The target is the Holliday junction resolvase RuvC from a virus, possibly a single domain of it.

Target sequence: MKLISVDQSTSHCAVIFWQDDKPVDKKLIRTGSTHSKTKSKNVNYFPIITQQIDFVCDKLCEYVEEFQPEYFVLESPAMGAFGDAKATLLTLFRAINETLVEKTYLTKYQISSYTPTSVKAFARDYLPEEERLVNNKKRKMEKKDMVRACELTEYGFLEGLTLTTGKADYADAYFIGLKFIKDKQ

Starting binder, a nanobody numbered sequentially from its first residue: QVQLVESGGGLVQAGGSLRLSCAASGRISSDFTMGWFRQAPGKEREFVAAIRLDNGRTYYADSVKGRFTISRDNAKNTVYLQMNSLKPEDTAVYYCAASVLGFPPKNTDIVEYWGQGTQVTVSS

This is the structural model for those sequences.
């Protein structure tokens, strides 16, 4: 089974490519505002947010056409997000779903999503048993815990990455994909 | 249950044309993708063309682009493959395919329903 899993955002969109239940490649899509005072060669800059969203969607369509996954899985917007950040996440989520169906061979039956809470709960079970509880309560999974769970489960996958080069974003995308694989079984 | 019945295969000279039909019956809806795969002797079944029944968007293998045209008649639940400028390498059994999952160009694992196939033979 070929799968693409995504932890999407406009600035740090982590993409993992899966073949036969194994990650075989990963890519990070970076966008930013042309109004930013500092620029990086690894970032694609646009004057408005809708152009950043369009670029992310276009790159994802390009990856779908090149890799030809049978399924595509992404993160759904979290309940409780507020303000402009929530609006942007909702807009990006809808834009990805609509664009993939409109511009690629994928149908709505090939695109799935999980909430951040459900992915974190899933990933907790990949920590050592003694680390799953804190003070007799389920561990609140944070970036460091997601990274540790990923390192223990997929040895070497995050090697050479730092938090600033997308290590945590890739860890989240990894568990989004792995959850889909296990739910399909 | 969906049943697919192909027709229109036969023998044709190189440079000629054929039109294949695939009639679908049973619980088919506009959510389906329908299309054609082909299999030459000793080779794997390969994607030829597909059409989405909901929006009419079409997809073609590179080997048939510009020569083959897929079309639909949703009222009859039928898809057609117009094959022009036929070559000896187009000789194969052509299978109609249907699924609510869109076909990647090369992947057969997501096809839910297959027809029995119709032979197309292109003589040089």
């Amino acid at each position: 089974m070929k799968l693409i899993s995504v932890d999407q955002s406009t600035s740090h969109c982590a993409v993992i490519f899966w073949q036969d239940d194994k990650p075989v490649d990963k890519k990070l899509i970076r966008t930013g505002s042309t109004h930013s005072k500092t620029k990086s060669k690894n970032v694609n800059y646009f004057p408005i947010i809708t152009q950043q969203i369009d670029f992310v969607c276009d790159k994802l369509c390009e990856y779908v056409e090149e890799f030809q996954p049978e399924y595509f899985v992404l993160e759904s917007p979290a309940m409780g997000a507020f303000g402009d950040a929530k609006a942007t996440l909702l807009t990006l989520f809808r834009a990805i779903n609509e664009t993939l169906v409109e511009k690629t061979y994928l149908t709505k039956y090939q695109i799935s999503s999980y909430t951040p809470t459900s992915v974190k709960a899933f990933a907790r079970d990949y920590l050592p048993e003694e680390e799953r509880l804190v003070n007799n309560k389920k561990r609140k999974m944070e970036k460091k815990d997601m990274v540790r769970a990923c390192e223990l489960t997929e040895y070497g996958f995050l090697e050479g990455l730092t938090l600033t080069t997308g290590k945590a974003d890739y860890a989240d995308a990894y568990f989004i994909g792995l959850k889909f694989i296990k739910d399909k079984q | 249950q969906v049943q697919l019945v192909e027709s229109g295969g036969g023998l044709v000279q190189a440079g000629g044309s054929l039109r294949l039909s695939c009639a679908a019956s049973g619980r088919i809806s506009s959510d389906f993708t329908m299309g054609w795969f082909r299999q030459a002797p000793g080779k794997e079944r390969e994607f030829v063309a597909a059409i989405r029944l909901d929006n009419g968007r079409t997809y073609y293998a590179d080997s048939v682009k510009g020569r083959f045209t897929i079309s639909r008649d949703n009222a009859k639940n039928t898809v057609y493959l117009q094959m022009n400028s036929l070559k000896p390498e187009d000789t194969a059994v052509y299978y109609c395919a249907a699924s609510v999952l869109g076909f990647p160009p090369k992947n057969t694992d997501i096809v839910e329903y297959w027809g029995q196939g119709t032979q197309v033979t292109v003589s040089s």

Every structure and every binding effect described here was computed, and nothing was measured in a laboratory.

The first mutant carried Tyr59→His in CDR2 with Phe103→Tyr and Ile110→Val in CDR3. It was predicted to impair binding severely, and the starting design stayed the current lead. In that lead, Tyr59 hydrogen-bonded to the target's backbone at Thr104 and lay against Thr104 and Tyr105. Phe103 only grazed Tyr105, while Ile110 rested on Glu70. The model could not place the mutant reliably, so its new contacts cannot be described. One plausible factor is that histidine offers less aromatic surface than tyrosine beside the target's Thr104 and Tyr105. The three mutations came together, however, and the share of each is unknown.

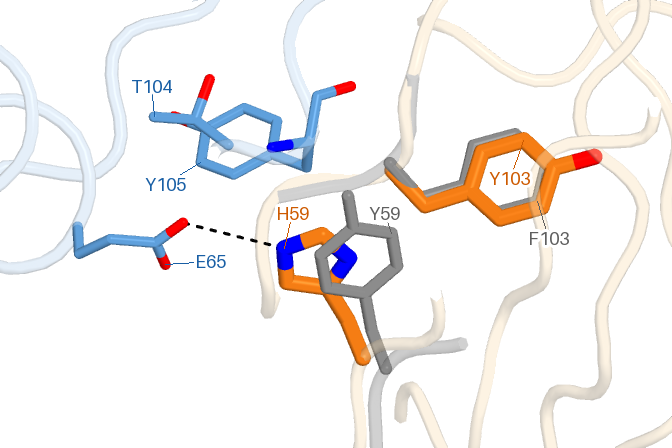
Tyr59→His and Phe103→Tyr near target residues Glu65, Thr104 and Tyr105, with the old side chains gray, the new ones orange and the target's residues blue. Only one of the repeated predictions is pictured each time, with dashes for its possible hydrogen bonds; the discussion ignores those that don't recur across predictions.

The second mutant moved to CDR1, with Asp31→Trp and Thr33→His. Binding was again predicted to be severely impaired, so the lead did not change. Asp31 had made a hydrogen bond to the target's Tyr109 and touched its side chain; Thr33 had no more than a glancing contact with Thr107. Tryptophan has no carboxylate, and its bulk is much greater, so the polar contact with Tyr109 was probably hard to replace. Histidine at 33 was also larger than the threonine it replaced, and the two effects cannot be separated. No dependable arrangement of the mutant on the target emerged.

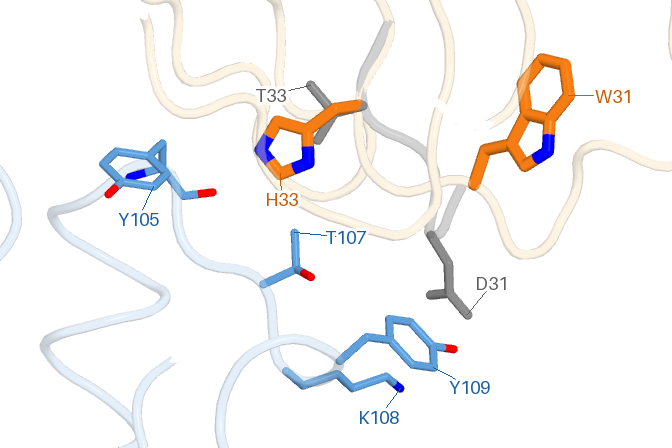
Asp31→Trp and Thr33→His, laid onto the earlier design's pose, with target residues Tyr105, Thr107, Lys108 and Tyr109.

Next came three CDR3 mutations in the starting design: Val100→Ile, Pro104→Ile and Ile110→Val. Together they were predicted to impair binding by a large margin. Val100 had used its own backbone to hydrogen-bond with Thr107, and its side chain sat against Tyr109. Pro104 covered part of Tyr105, and Ile110 touched Glu70. All three replacements were nonpolar, so a change of polarity does not account for the result. Exchanging proline's rigid ring for a flexible, branched chain may have disturbed the loop, but the contacts alone do not explain so large a loss.

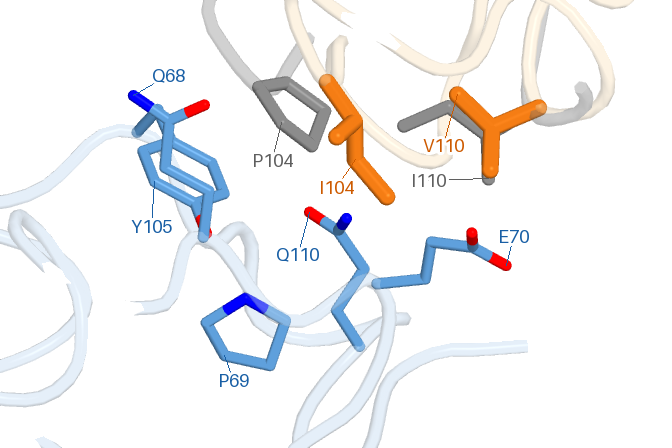
Pro104→Ile and Ile110→Val, laid onto the earlier design's pose, with target residues Gln68, Pro69, Glu70, Tyr105 and Gln110.

The following mutant, also built on the starting design, combined Leu101→Pro, Phe103→Val and Pro105→Tyr. It too was predicted to impair binding severely. Leu101 was a broad nonpolar contact in CDR3, touching the target's Tyr71, Tyr109 and Gln110. Phe103 contributed little more than a brush against Tyr105, and Pro105 lay on Gln68. Proline at 101 restricts the backbone and cannot reproduce leucine's side chain, which may have cost the loop its fit. The mutant had no trustworthy pose, and the three mutations were not tested apart.

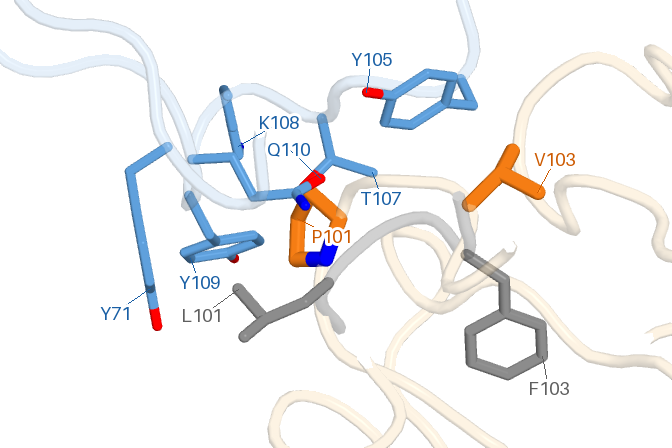
Leu101→Pro and Phe103→Val, laid onto the earlier design's pose, with target residues Tyr71, Tyr105, Thr107, Lys108, Tyr109 and Gln110.

Another trio in CDR3 followed: Pro105→Arg, Lys106→Asp and Asp109→Ser. This mutant was predicted to improve binding, and it became the current lead. Pro105 had only rested on Gln68. Arg105 kept that contact, hydrogen-bonded through its backbone to Gln68, and reached Glu65 with both a salt bridge and a side-chain hydrogen bond to the backbone there. Lys106 and Asp109 had made no steady contact; Asp106 now formed a salt bridge with the target's Lys2, and Ser109 a hydrogen bond with Glu70. Asn107 lost its hydrogen bond to Glu70, while Arg57 gained a contact with Glu102. The likely theme is charge matching: positive arginine faced negative Glu65, and negative aspartate faced positive Lys2. The gain belongs to the set, not to any one member.

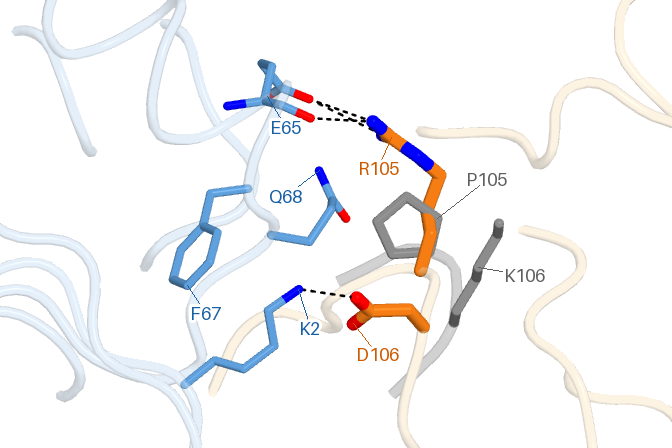
Pro105→Arg and Lys106→Asp near target residues Lys2, Glu65, Phe67 and Gln68.

On this new lead, Leu101→Met, Gly102→Tyr and Arg105→His were introduced together. The mutant was predicted to impair binding severely and was set aside. Leu101 had touched Tyr71, Tyr109 and Gln110, Gly102 had hydrogen-bonded through its backbone to Gln110, and Arg105 had held Glu65 and Gln68. Methionine is a fairly mild replacement for leucine, but tyrosine puts a large ring where glycine had no side chain at all. Crowding at 102 is therefore a reasonable suspicion, though not an isolated cause. The model gave no reliable view of what replaced the old contacts.

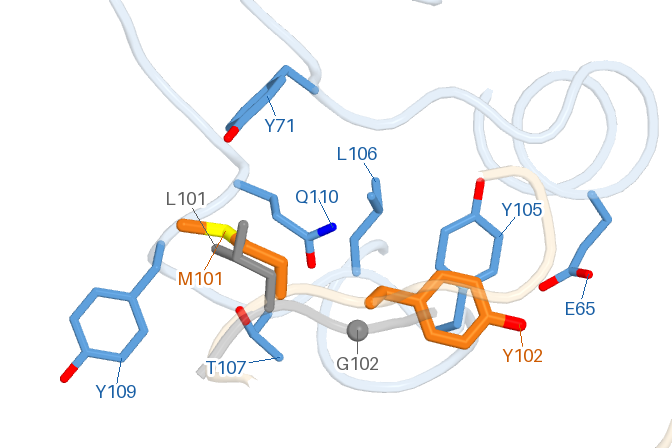
Leu101→Met and Gly102→Tyr, laid onto the earlier design's pose, with target residues Glu65, Tyr71, Tyr105, Leu106, Thr107, Tyr109 and Gln110.

Two of the lead's newer residues changed next, through Asp106→Glu and Ser109→Val. Binding was predicted to suffer a large loss. Asp106 had paired with Lys2, and Ser109 had hydrogen-bonded to Glu70. Glutamate keeps the negative charge but is longer, whereas valine's side chain cannot form a hydrogen bond at all. The loss of polarity at 109 may have contributed, yet the two mutations arrived together. With no settled pose, it remains unclear whether Glu106 could still have met Lys2.

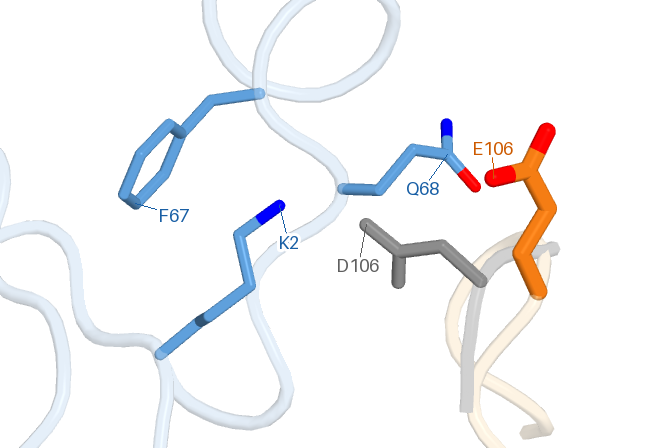
Asp106→Glu, laid onto the earlier design's pose, with target residues Lys2, Phe67 and Gln68.

Leu101→Ile, Gly102→Asp and Asn107→Asp formed the next mutant of the same lead. The prediction was a severe impairment of binding. Leu101 and Gly102 still had the roles described above, against the two tyrosines and Gln110, and Asn107 rested on Glu70. Turning Asn107 into aspartate brought a negative charge close to the negative Glu70, so repulsion is a plausible part of the problem. The changes at 101 and 102 could equally have mattered, and the pose was too uncertain to show which contacts failed.

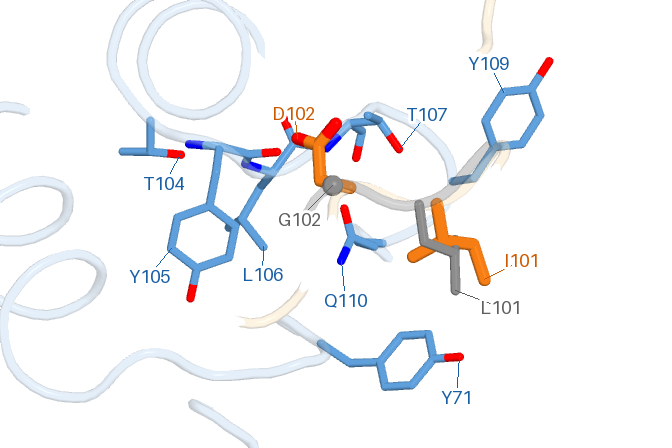
Leu101→Ile and Gly102→Asp, laid onto the earlier design's pose, with target residues Tyr71, Thr104, Tyr105, Leu106, Thr107, Tyr109 and Gln110.

The same stretch of CDR3 was altered again with Leu101→Arg, Gly102→Asn and Phe103→Tyr. This mutant, too, was predicted to bind far worse than the current lead. Arginine put a long, charged chain where leucine had offered a nonpolar surface to Tyr71, Tyr109 and Gln110. That mismatch in polarity is a likely contributor. Asparagine also added a side chain at the glycine whose backbone met Gln110, while Phe103 had made only slight contact with Tyr105. The separate effects remain unknown.

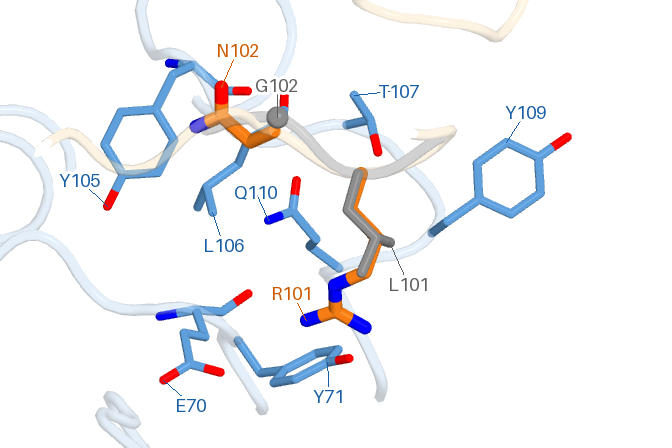
Leu101→Arg and Gly102→Asn, laid onto the earlier design's pose, with target residues Glu70, Tyr71, Tyr105, Leu106, Thr107, Tyr109 and Gln110.

The next mutant paired a CDR2 mutation, Tyr59→Lys, with Leu101→Ile and Pro104→Leu in CDR3. It was predicted to impair binding severely, leaving the lead in place. Tyr59 had hydrogen-bonded to the backbone of Thr104 and covered Thr104 and Tyr105. Pro104 now touched Gln68 and Glu70 as well as Tyr105. Lysine can form hydrogen bonds but has no aromatic ring, so the lost surface at 59 may have been costly. Three contacting residues had changed at once, and no firm pose was available to divide the blame.

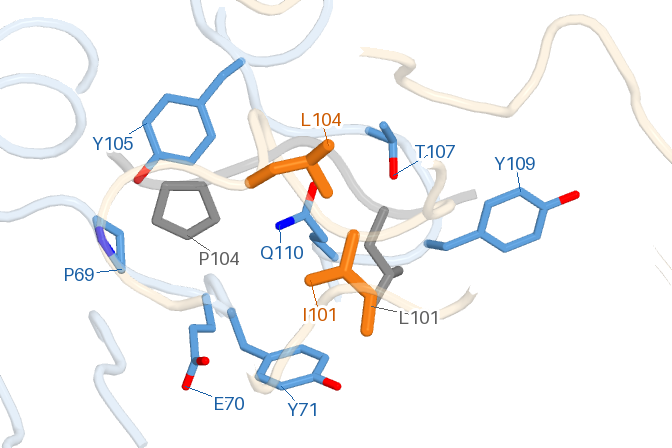
Leu101→Ile and Pro104→Leu with target residues Pro69, Glu70, Tyr71, Tyr105, Thr107, Tyr109 and Gln110.

Arg105→Ser and Asn107→Leu were then tried on the same lead. Binding was predicted to be severely impaired. Arg105 had joined Glu65 by a salt bridge and a hydrogen bond to its backbone, and it also met Gln68; Asn107 had lain against Glu70. Serine is short and uncharged, so it cannot supply arginine's salt bridge. That is not a full explanation, because the starting design had no such salt bridge and still gave a confident pose. Leucine beside the charged Glu70 may also have been unfavorable.

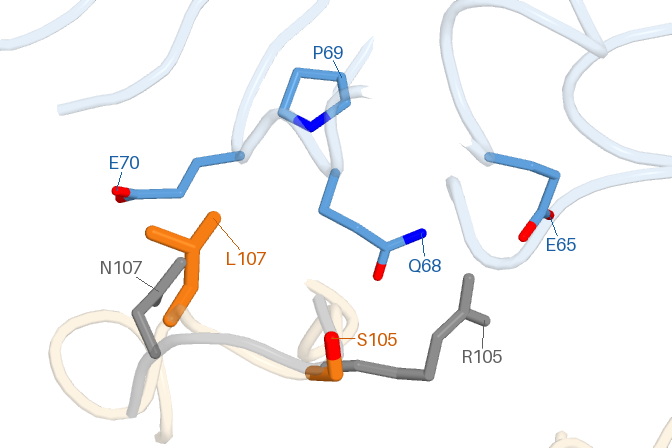
Arg105→Ser and Asn107→Leu, laid onto the earlier design's pose, with target residues Glu65, Gln68, Pro69 and Glu70.

Attention then shifted to CDR2, with Arg52→Lys and Asn55→Ser. The mutant was predicted to improve binding and became the current lead. Arg52 had hydrogen-bonded to the target's backbone at Val101 and Leu106 and touched Thr107. Lys52 kept both backbone partners, added Thr104, and lay against Tyr105 instead. Position 55 had no steady contact before or after. Elsewhere, Asn107 regained its hydrogen bond to Glu70. Lysine is still long and positively charged, which probably suits a site lined with backbone hydrogen-bonding groups. The silent change at 55 cannot be excluded as a contributor.

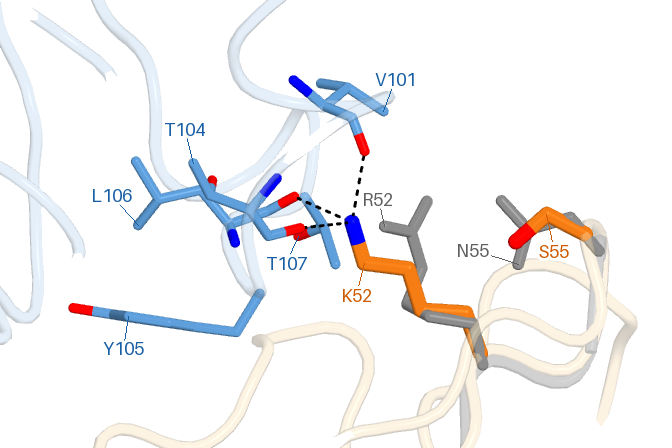
Arg52→Lys and Asn55→Ser with target residues Val101, Thr104, Tyr105, Leu106 and Thr107.

Leu101→Phe, Gly102→Gln and Arg105→Thr were introduced into this lead. Together they were predicted to impair binding by a wide margin. Leu101 now touched Tyr109 and Gln110, Gly102 still met Gln110 through its backbone, and Arg105 still held Glu65 and Gln68. Phenylalanine kept position 101 nonpolar, so polarity there was not the difficulty. Glutamine's added bulk at 102 may have been, while threonine at 105 gave up the positive charge facing Glu65. The mutant could not be docked with confidence.

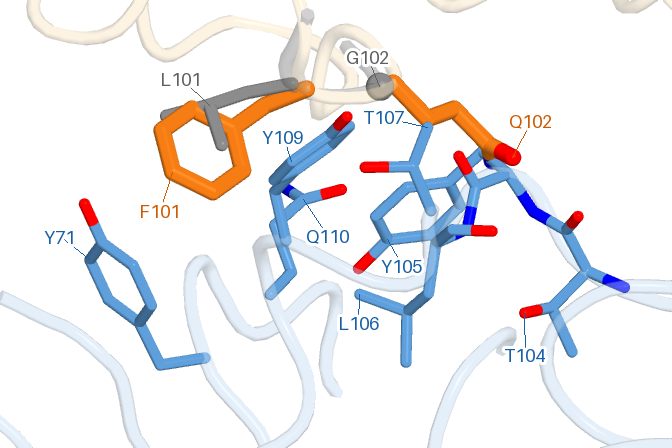
Leu101→Phe and Gly102→Gln, laid onto the earlier design's pose, with target residues Tyr71, Thr104, Tyr105, Leu106, Thr107, Tyr109 and Gln110.

A two-mutation variant followed, with Lys52→Phe in CDR2 and Gly102→Ser in CDR3. It was predicted to impair binding severely. Lys52 had been hydrogen-bonding to the backbone of Val101, Thr104 and Leu106. Phenylalanine's side chain can form no such bonds, which offers a plausible reason for the loss. Serine is small, but it still adds a side chain at 102, so the result cannot be assigned to position 52 alone.

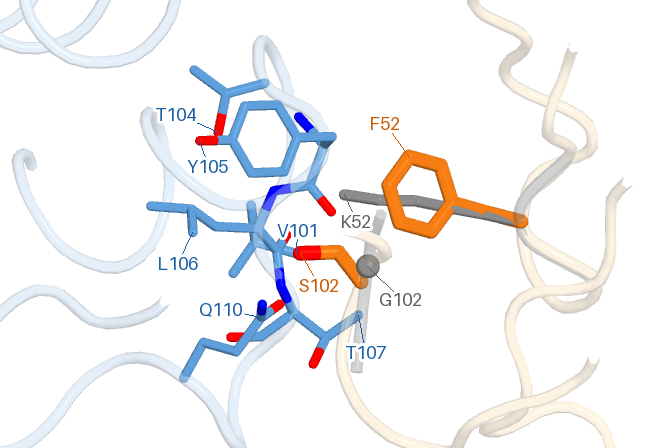
Lys52→Phe and Gly102→Ser, laid onto the earlier design's pose, with target residues Val101, Thr104, Tyr105, Leu106, Thr107 and Gln110.

The next mutant joined Ser29→Thr in CDR1 to Val100→Thr and Ile110→Pro in CDR3. Predicted binding was essentially unchanged, and the lead was kept. Thr100 retained the backbone hydrogen bond to Thr107 and the contact with Tyr109. Pro110 still touched Glu70, although Pro104 and Asn107 no longer did. Position 29 made no steady contact in either version. Threonine is close to valine in size, which may explain why the contacts at 100 survived.

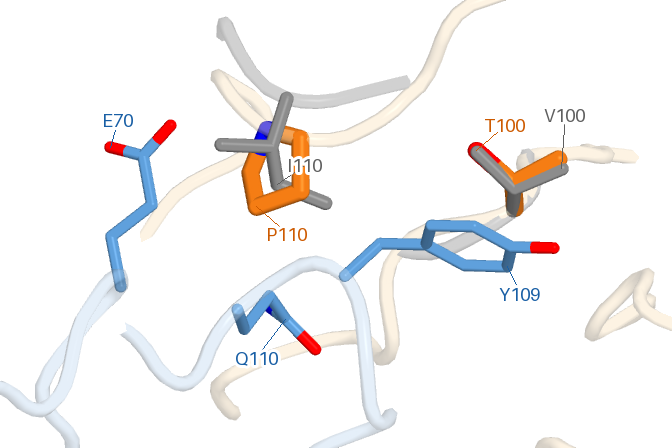
Val100→Thr and Ile110→Pro with target residues Glu70, Tyr109 and Gln110.

Val100→Thr and Ile110→Pro appeared again, this time with Ser55→Asn. Once more, the mutant was predicted to bind about as well as the lead, which remained in place. The new Asn55 brushed Val101 and Glu102, where Ser55 had made no steady contact. Thr100 and Pro110 preserved their predecessors' contacts, but Asn107 lost both its hydrogen bond to Glu70 and its contact with that residue. The small gain and the losses may have offset each other.

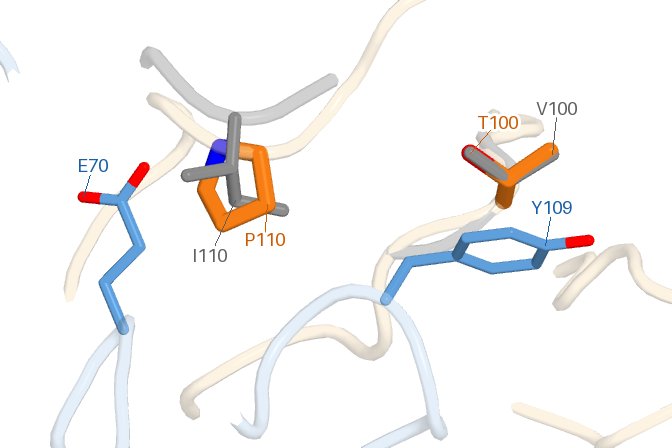
Val100→Thr and Ile110→Pro, from the mutant that also carried Ser55→Asn, with target residues Glu70 and Tyr109.

The same CDR3 pair was then combined with Asp54→Ile in CDR2. Predicted binding again stayed level, so nothing was carried forward. Position 54 had no steady contact with the target as aspartate or as isoleucine. Thr100 and Pro110 held their places, while Arg57 lost its contact with Lys103, Pro104 lost Glu70, and Asn107 lost its hydrogen bond to Glu70. The contacts do not show why these losses carried no visible predicted cost.

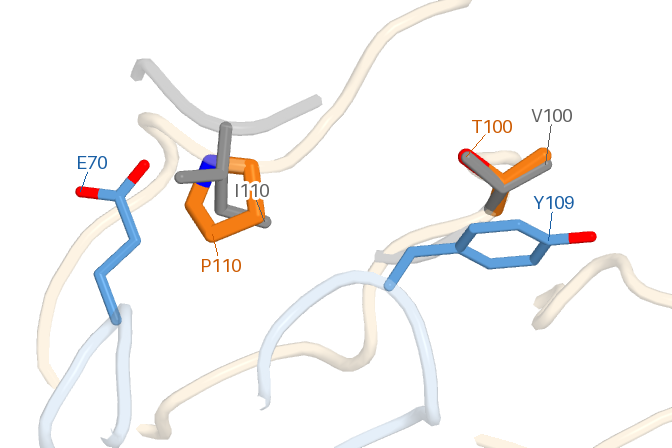
Val100→Thr and Ile110→Pro, from the mutant that also carried Asp54→Ile, with target residues Glu70 and Tyr109.

Val100→Thr and Ile110→Pro were next joined by Asn107→Ser. This mutant was predicted to improve binding and became the current lead. Thr100 again kept its links to Thr107 and Tyr109, and Pro110 stayed on Glu70. Ser107, however, only skimmed Glu70, where Asn107 had hydrogen-bonded, and Pro104 lost its contact with the same residue. The contact list therefore does not explain the gain. The same pair had been neutral in three other combinations, which points toward Ser107, but that mutation was never tested alone.

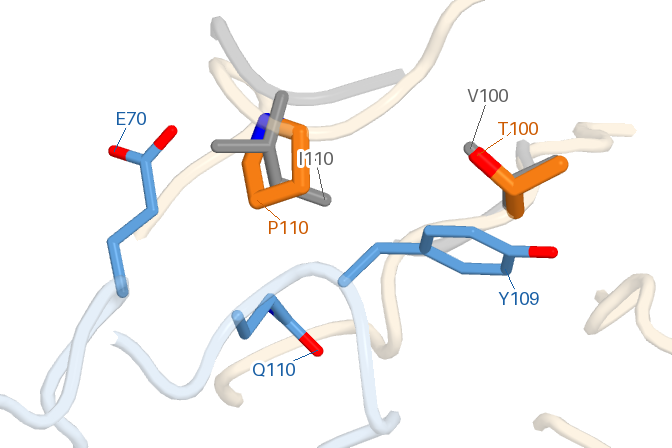
Val100→Thr and Ile110→Pro, from the mutant that also carried Asn107→Ser, with target residues Glu70, Tyr109 and Gln110.

That mutant was the overall best, predicted to bind far better than the starting design. It carried Lys52, Ser55, Thr100, Arg105, Asp106, Ser107, Ser109 and Pro110.

Final binder sequence: QVQLVESGGGLVQAGGSLRLSCAASGRISSDFTMGWFRQAPGKEREFVAAIKLDSGRTYYADSVKGRFTISRDNAKNTVYLQMNSLKPEDTAVYYCAASTLGFPRDSTSPVEYWGQGTQVTVSS

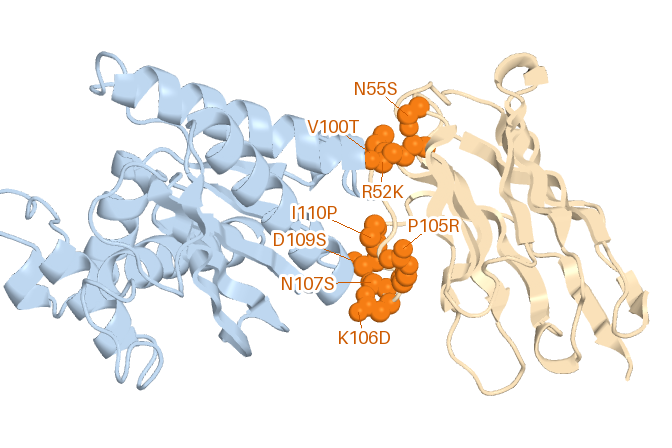
The whole final complex, with the target pale blue, the binder pale orange, and the side chains that differ from the start shown as orange spheres.

What this target wants from a binder, as far as the predictions show, is a polar CDR2 and a closely fitted CDR3. In CDR2, they favor a long, positively charged residue at 52, hydrogen-bonding to the target's backbone around Val101 to Leu106, and tyrosine at 59 against Thr104 and Tyr105. In CDR1, Asp31 suits Tyr109.

In CDR3, the predictions favor leucine at 101 and glycine at 102; every replacement tried at either position belonged to a mutant that fared far worse, though always alongside other changes. Proline at 104 has similar support. Arg105 facing Glu65, Asp106 facing Lys2 and Ser109 facing Glu70 improved the prediction as a set. Threonine at 100 and proline at 110 were tolerated, and serine at 107 accompanied a gain that its contacts do not explain.

The predictions advise against adding a side chain at 102, placing a charge at 101, putting more negative charge beside Glu70, or losing hydrogen-bonding ability at 52. These cautions remain provisional, because each rests on mutations tested in combination.